Side-chain variation in a nanobody against a halobacterial endonuclease domain protein

The target is a PD(D/E)XK endonuclease domain-containing protein from Halobacteria: MKVGLSVSVPFGDSDRYDLLVDDYETLYRVQCKTGSWVNGSIRFNLYSSTVEESGRVDTDYTPDEIDAYAVYSPKTEHVYWVPIGDTGNGEMRLRVEDPHPKAPKSRINWAEEYRLTEQII

The starting binder is a nanobody (VHH) of 117 residues: QVQLVESGGGLVQAGGSLRLSCAASGINIRFNIMAWYRQDPGKQRALVARIRMSGNPEYDDSVKGRFTISRDNAKNTVHLQMNSLKPEDTAVYYCNAEDRILKRDYWGQGTQVTVSS

Computed backbone of the complex, before any changes:
Amino acid sequence: MKVGLSVSVPFGDSDRYDLLVDDYETLYRVQCKTGSWVNGSIRFNLYSSTVEESGRVDTDYTPDEIDAYAVYSPKTEHVYWVPIGDTGNGEMRLRVEDPHPKAPKSRINWAEEYRLTEQII
Amino acid sequence: QVQLVESGGGLVQAGGSLRLSCAASGINIRFNIMAWYRQDPGKQRALVARIRMSGNPEYDDSVKGRFTISRDNAKNTVHLQMNSLKPEDTAVYYCNAEDRILKRDYWGQGTQVTVSS
Repeated sequence: MKVGLSVSVPFGDSDRYDLLVDDYETLYRVQCKTGSWVNGSIRFNLYSSTVEESGRVDTDYTPDEIDAYAVYSPKTEHVYWVPIGDTGNGEMRLRVEDPHPKAPKSRINWAEEYRLTEQII
Repeated sequence: QVQLVESGGGLVQAGGSLRLSCAASGINIRFNIMAWYRQDPGKQRALVARIRMSGNPEYDDSVKGRFTISRDNAKNTVHLQMNSLKPEDTAVYYCNAEDRILKRDYWGQGTQVTVSS
């Protein structure tokens, strides 16, 4: 039985994914992010930034370019697997701590729904 | 081609136990939410237990404390340990995999669980 994942790094800068992740059934184009800690949530951007003569340019990732984000949180020390189809625009926040009691009730993206576990084969 | 193959069903006396197994091929369950559903004649399938990629489980209230869902990513299998079985647990049980990237659900063929008085 095969163990773990096979990870490849594209040579050069033309592709907008950081990694190819092969789980021996499916090949995923993955964008890696380091999440920041904001009020009990993990926040990450859904775009890349470049500096051009006109200034900073933000370019959203699309489903044609990537399949998922692998988001590392230094605060939780976990990796979160976030399909691009679950994301909106701009940024996403993964809720770790319970929301403030007076916070508006809205749809919550709970980090636990995206957290990967490490399992030894 | 994706296959989910259930096993471990059968006839058991009330108070007994069964262990259901779901063997997956064509997908890697590591990146999938896995679940067991049940279906009564003429009814829609109902969630029994779900297990997240993190390994954290969720149960229907009627089975809490009696059933345990587990995943073995290395063997690409999911299990449902069914203890303290009751006649009302009689149903066809289905393994489900939710592919969140492709937005598809995969289903097994089902396995019959029959609990006699």

The site on the target combines hydrophobic and aromatic residues, including Leu5, Tyr28, Trp81, Tyr114 and Leu116, with acidic ones: Asp23 in a loop, and Asp86, Glu112 and Glu113 in helices. Numbering is sequential along each chain and follows no antibody scheme. Every structure and binding outcome described here is computed, not measured.

The starting design serves as the running best, and the first candidate makes N28I+N56S in it. Binder Asn28, in CDR1, rests against target Asp23, while binder Asn56, in CDR2, touches and hydrogen-bonds to target Glu112. The pair is worth a look because it is predicted to impair binding. No reliable pose emerges. The loss of polar contacts may be responsible, but the two mutations cannot be judged separately.

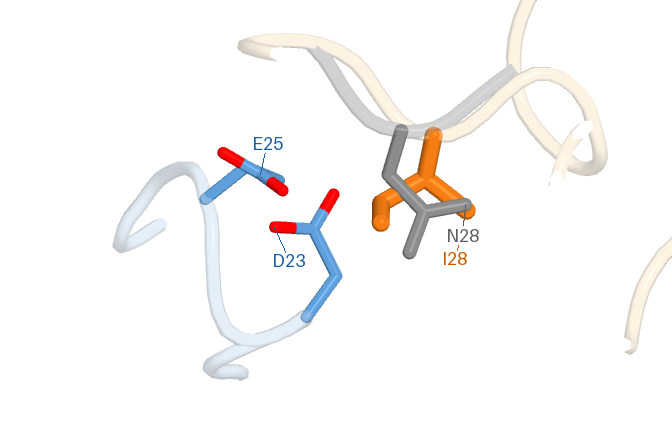
N28I is overlaid on the earlier pose near target Asp23 and Glu25, with the old side chain gray, the new one orange and target residues blue. Only one of the repeated predictions is pictured each time, with dashes for its possible hydrogen bonds; the text follows the consensus of the predictions, so the two can differ.

R100Y replaces a CDR3 arginine that forms a salt bridge with target Asp86 and both hydrogen-bonds to and lies against target Tyr114. The variant is predicted to bind far worse, and its placement is uncertain. Tyrosine can donate a hydrogen bond but has no positive charge, so the missing ion pair is a likely cause.

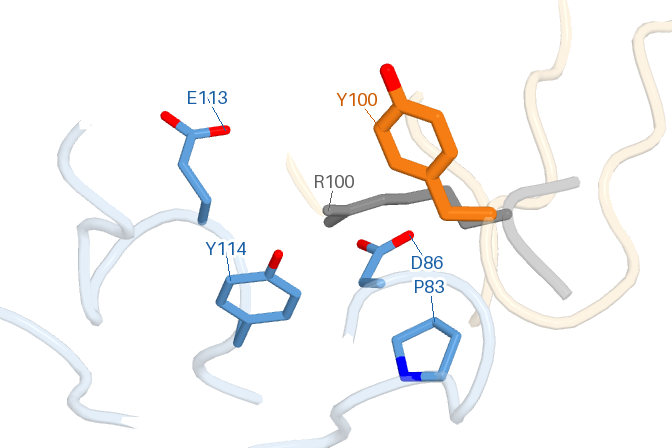
R100Y is overlaid on the earlier pose beside target Pro83, Asp86, Glu113 and Tyr114.

L102R alters a CDR3 leucine that has no consistent contact with the target. Predicted affinity shows a large improvement, and this candidate becomes the running best. The pose shifts, and the new arginine makes a salt bridge with target Asp23 and a hydrogen bond to target Thr26. A long, cationic side chain apparently engages polar groups that leucine cannot use.

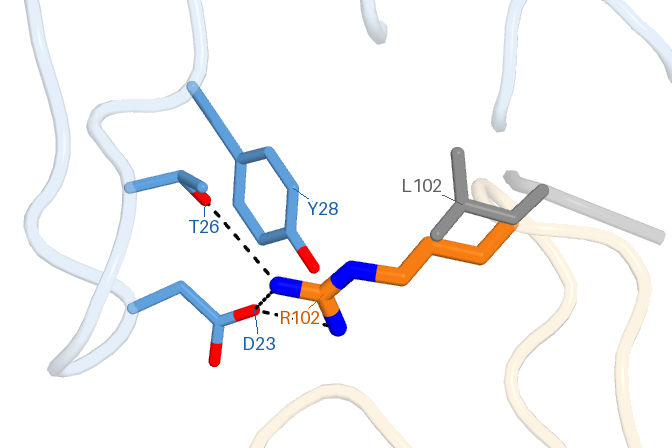
L102R is shown with target Asp23, Thr26 and Tyr28.

With L102R carried forward, the next candidate adds R52Y+D99R. Binder Arg52, in CDR2, lies against target Glu112 and Glu113 and forms a salt bridge with the latter. Binder Asp99, in CDR3, sits near the like charge of target Asp23. The combination deserves attention because it greatly impairs modelled binding. The tyrosine keeps only the packing against Glu113, and the new arginine finds no steady partner. Removing an apparent repulsion thus creates no ion pair, though either mutation could account for the decline.

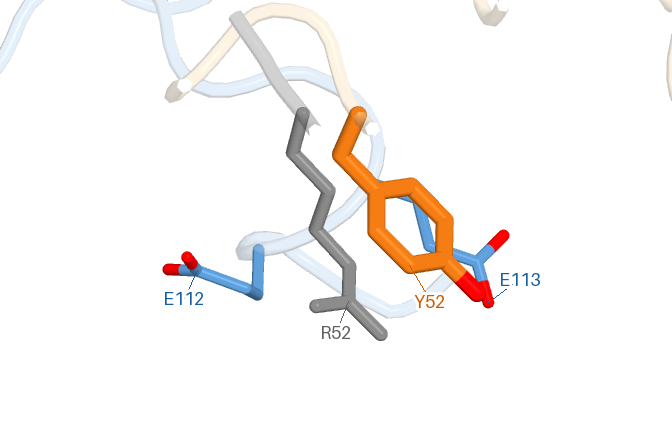
R52Y is shown with target Glu112 and Glu113.

F31I changes a CDR1 phenylalanine that nestles among target Leu5, Val21, Trp81 and Leu116. This variant is expected to bind far worse than the running best, and it yields no dependable pose. Isoleucine is also hydrophobic, which suggests that the size and flat shape of the ring matter on this patch.

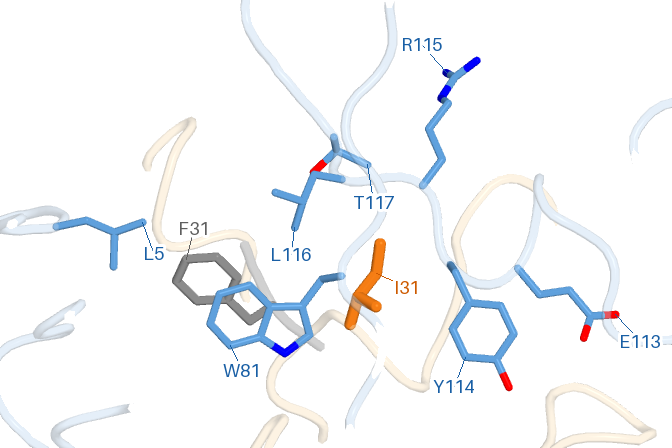
F31I is shown with target residues including Leu5, Trp81 and Leu116.

R52D reverses the charge of the binder arginine that meets target Glu112 and Glu113. Computed affinity falls steeply from the running best. The aspartate only grazes the two glutamates, and binder Met53 loses its contacts with target Leu116 and Thr117, although new hydrogen bonds form elsewhere. Repulsion between carboxylates probably unsettles CDR2.

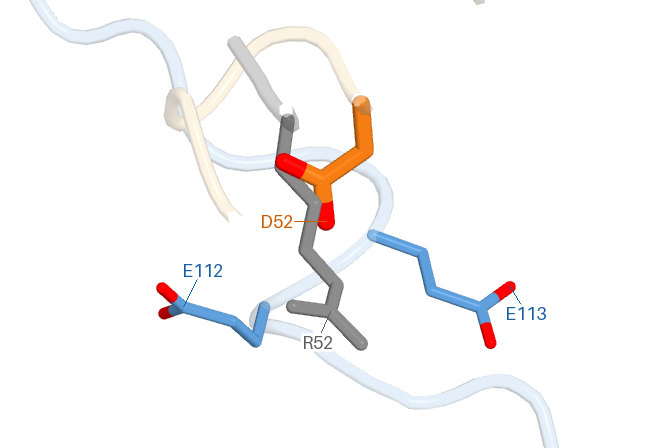
R52D is shown with target Glu112 and Glu113.

R52K+M53V changes that same arginine and its CDR2 neighbor. Binder Met53 lies against target Trp81, Tyr114 and Leu116, and its backbone hydrogen-bonds to that of target Thr117. The pair is instructive because it severely impairs predicted binding. In a shifted pose, the lysine retains the salt bridge to target Glu113, but the valine scarcely reaches the target. Lost hydrophobic packing is a plausible cause, although neither mutation is tested alone.

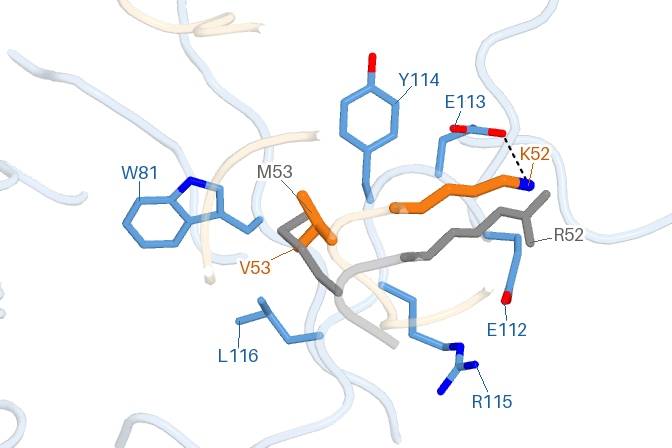
R52K+M53V is shown with target residues including Trp81, Glu113, Tyr114 and Leu116.

M53Q puts a polar side chain of similar length where the methionine meets target Trp81, Tyr114 and Leu116. The variant is predicted to bind worse than the running best. The pose moves, and the glutamine merely brushes target Glu113. Length alone seems insufficient, presumably because an amide is costly to bury against nonpolar groups.

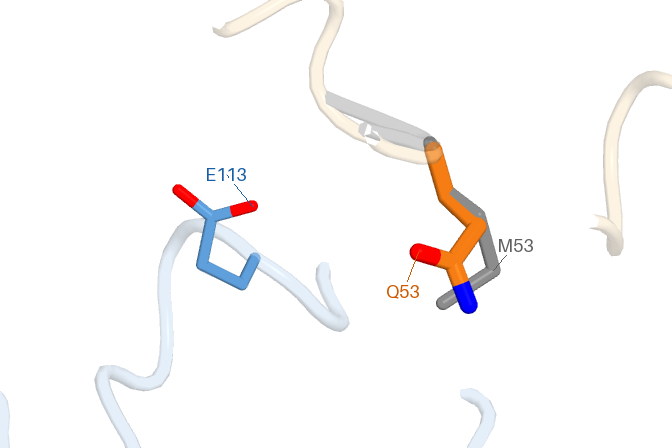
M53Q is shown near target Glu113, with the old binder overlaid on the new pose.

N28D alters the CDR1 asparagine, which in the running best hydrogen-bonds to the backbone of target Gly4 and touches target Asp23 and Tyr24. Modelled affinity declines sharply, and the binder cannot be placed with confidence. Aspartate has nearly the same shape, so the likely penalties are the loss of a hydrogen-bond donor and a negative charge beside target Asp23.

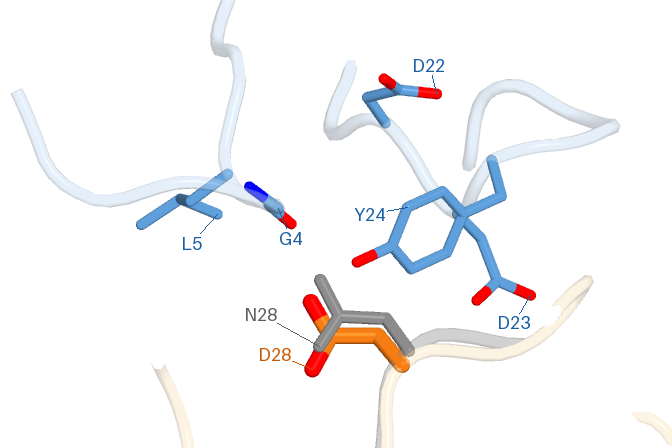
N28D is overlaid on the earlier pose near target residues including Gly4, Asp23 and Tyr24.

I101F+R102P changes adjacent CDR3 residues. Binder Ile101 contacts target Tyr28, Trp81 and Pro83, while binder Arg102 bonds to target Asp23 and Thr26. This candidate merits a look because it is computed to weaken binding greatly. No trustworthy pose results. The phenylalanine may crowd its site and the proline cannot make the arginine's bonds, but this pairing does not separate their effects.

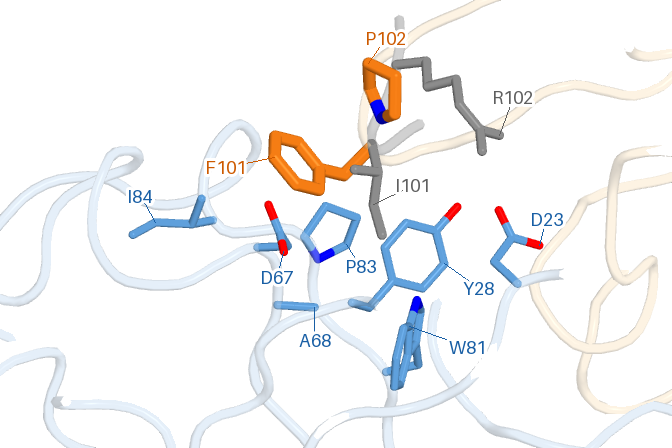
I101F+R102P is overlaid on the earlier pose near target residues including Asp23, Tyr28, Trp81 and Pro83.

R100Y is now tried in the L102R background, where binder Arg100 still pairs with target Asp86 and hydrogen-bonds to target Tyr114. The variant is again predicted to bind far worse, with no well-defined pose. The added arginine at binder position 102 engages a different aspartate and apparently cannot stand in for this one.

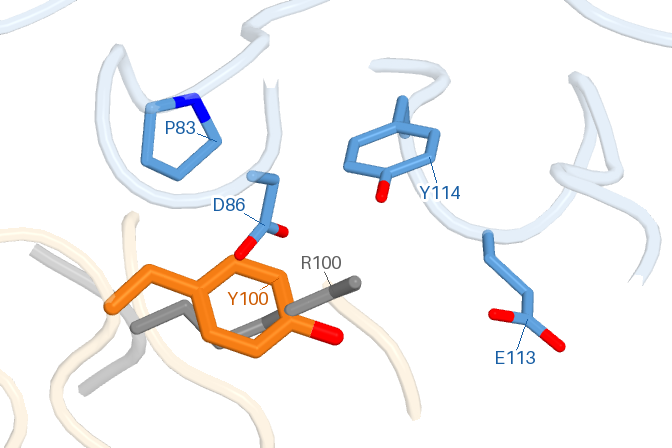
R100Y is shown with target Pro83, Asp86, Glu113 and Tyr114.

M53E introduces a carboxylate where the CDR2 methionine rests on target Trp81, Tyr114 and Leu116. Predicted affinity drops far below that of the running best. The pose shifts, the glutamate holds no lasting contact, and binder Phe31 parts from target Leu116. A negative charge probably suits neither the nonpolar patch nor its acidic surroundings, which would explain a larger loss than with glutamine.

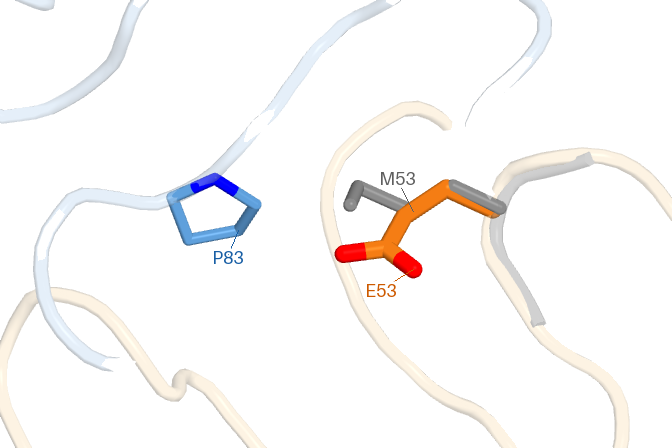
M53E is shown with target Pro83, with the old binder overlaid on the new pose.

I101V trims one carbon from the CDR3 side chain that contacts target Tyr28, Trp81 and Pro83. The mutation is of interest because it leaves predicted binding about the same, and the running best is unchanged. The valine keeps those partners and also touches target Asp67, so the extra carbon of isoleucine appears dispensable.

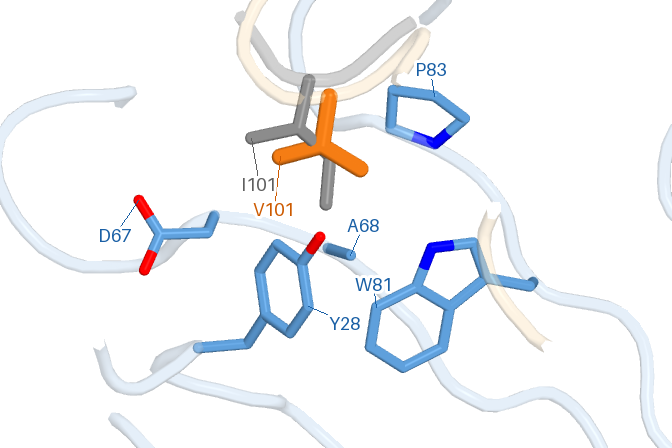
I101V is shown with target Tyr28, Asp67, Ala68, Trp81 and Pro83.

R102P, on its own, replaces the binder arginine that bonds to target Asp23 and Thr26. The variant is expected to bind far worse, and its position on the target is unresolved. Proline therefore suffices for a large loss without I101F. It lacks the charge and the hydrogen-bond donors, and its ring may also distort CDR3.

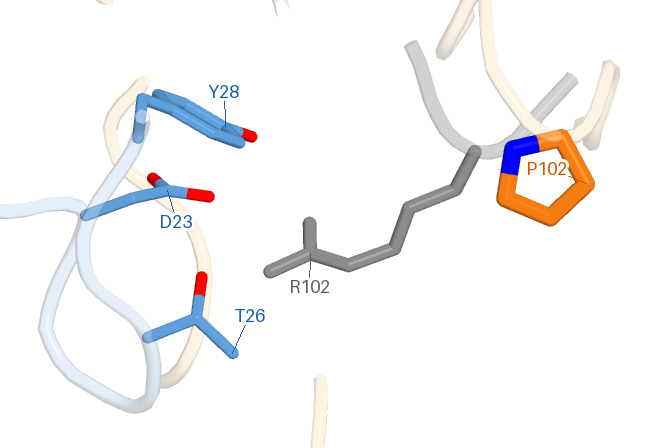
R102P is overlaid on the earlier pose beside target Asp23, Thr26 and Tyr28.

G26Y+F31V makes two changes in CDR1. Binder Gly26 lightly skims target Asp23, Tyr24 and Glu25, while binder Phe31 sits among target Leu5, Val21, Trp81 and Leu116. Computed affinity shows a large decline from the running best. The tyrosine hydrogen-bonds to target Glu25 through its own backbone. The valine touches target Tyr28 and Trp81 but misses the ring's aliphatic partners. Poorer filling of that patch would agree with F31I, though G26Y may contribute.

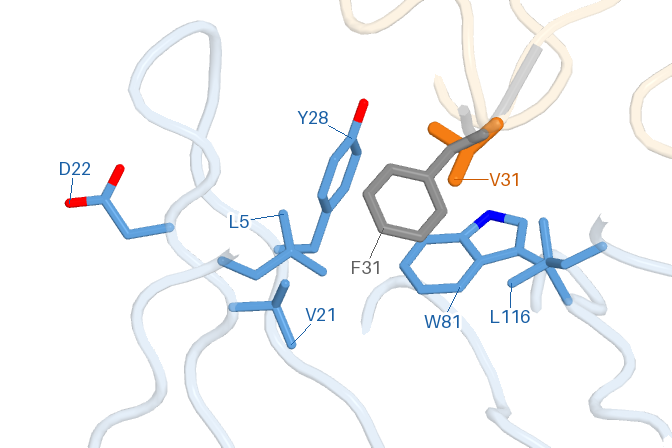
F31V is shown with target Leu5, Val21, Asp22, Tyr28, Trp81 and Leu116.

I27F+F31N changes the same phenylalanine together with binder Ile27, a CDR1 residue in marginal contact with target Asp23 and Tyr24. The pair is worth noting because it strongly impairs modelled binding. No reliable pose is available. A small polar residue probably suits the hydrophobic patch poorly, but the share due to I27F is unknown.

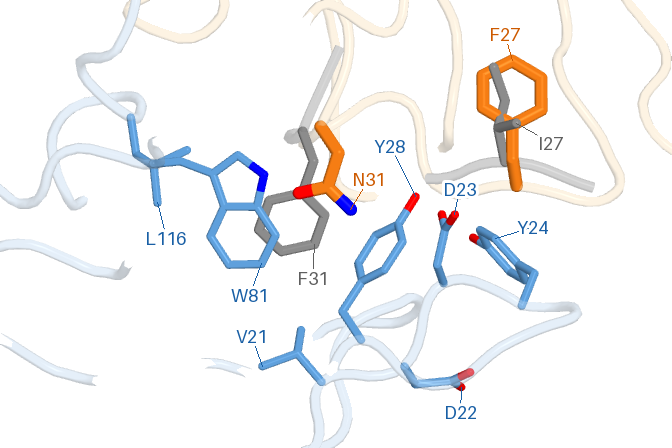
I27F+F31N is overlaid on the earlier pose near target residues including Val21, Asp23, Tyr24, Trp81 and Leu116.

R52I+I101V replaces the CDR2 arginine that touches target Glu112 and pairs with target Glu113, along with the CDR3 isoleucine that meets target Tyr28, Trp81 and Pro83. The variant is predicted to bind better and becomes the running best. Binder Ile52 lies against both glutamates without a salt bridge, and binder Val101 keeps the earlier contacts and adds target Asp67. Since I101V alone makes little difference, the gain probably comes from R52I, perhaps in concert with the valine. The contacts do not explain why it helps.

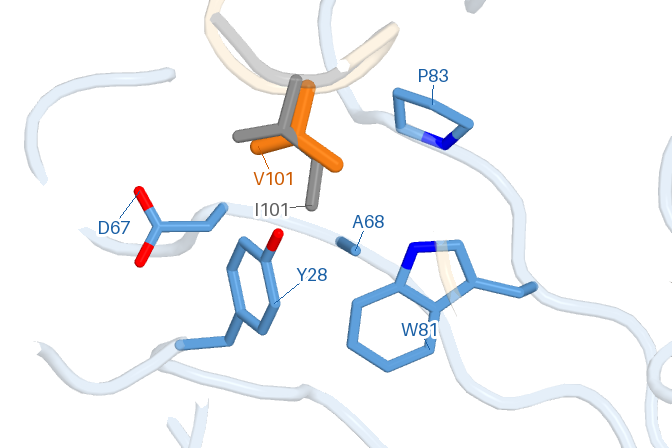
I101V is shown with target Tyr28, Asp67, Ala68, Trp81 and Pro83.

The best design overall carries R52I+I101V+L102R: QVQLVESGGGLVQAGGSLRLSCAASGINIRFNIMAWYRQDPGKQRALVARIIMSGNPEYDDSVKGRFTISRDNAKNTVHLQMNSLKPEDTAVYYCNAEDRVRKRDYWGQGTQVTVSS

It is predicted to bind far better than the starting design, and its interface is modelled with moderate confidence.

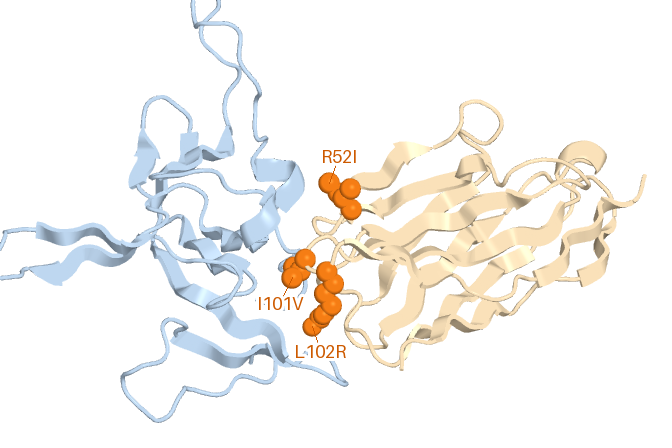
The whole final complex is shown with the target pale blue, the binder pale orange and the side chains that differ from the start as orange spheres.

Against this target, the predictions favor a binder that covers the hydrophobic surface around target Trp81 and offers positive charge to the flanking aspartates. In CDR3, that means arginine at position 100 for target Asp86 and Tyr114, and arginine at 102 for target Asp23 and Thr26. Binder Lys103 also pairs with target Asp86, though it is never varied. For the nonpolar contacts, the favored binder residues are phenylalanine at 31, methionine at 53, and valine or isoleucine at 101. Asparagine at binder position 28 suits the target loop around Asp23. Not every target carboxylate needs a countercharge, since isoleucine at binder position 52, alongside valine at 101, is preferred to a salt-bridging arginine.

The predictions disfavor acidic side chains at binder positions 28, 52 and 53, smaller replacements for the ring at 31, and a polar amide at 53. They also weigh heavily against exchanging the CDR3 arginines for tyrosine at 100 or proline at 102.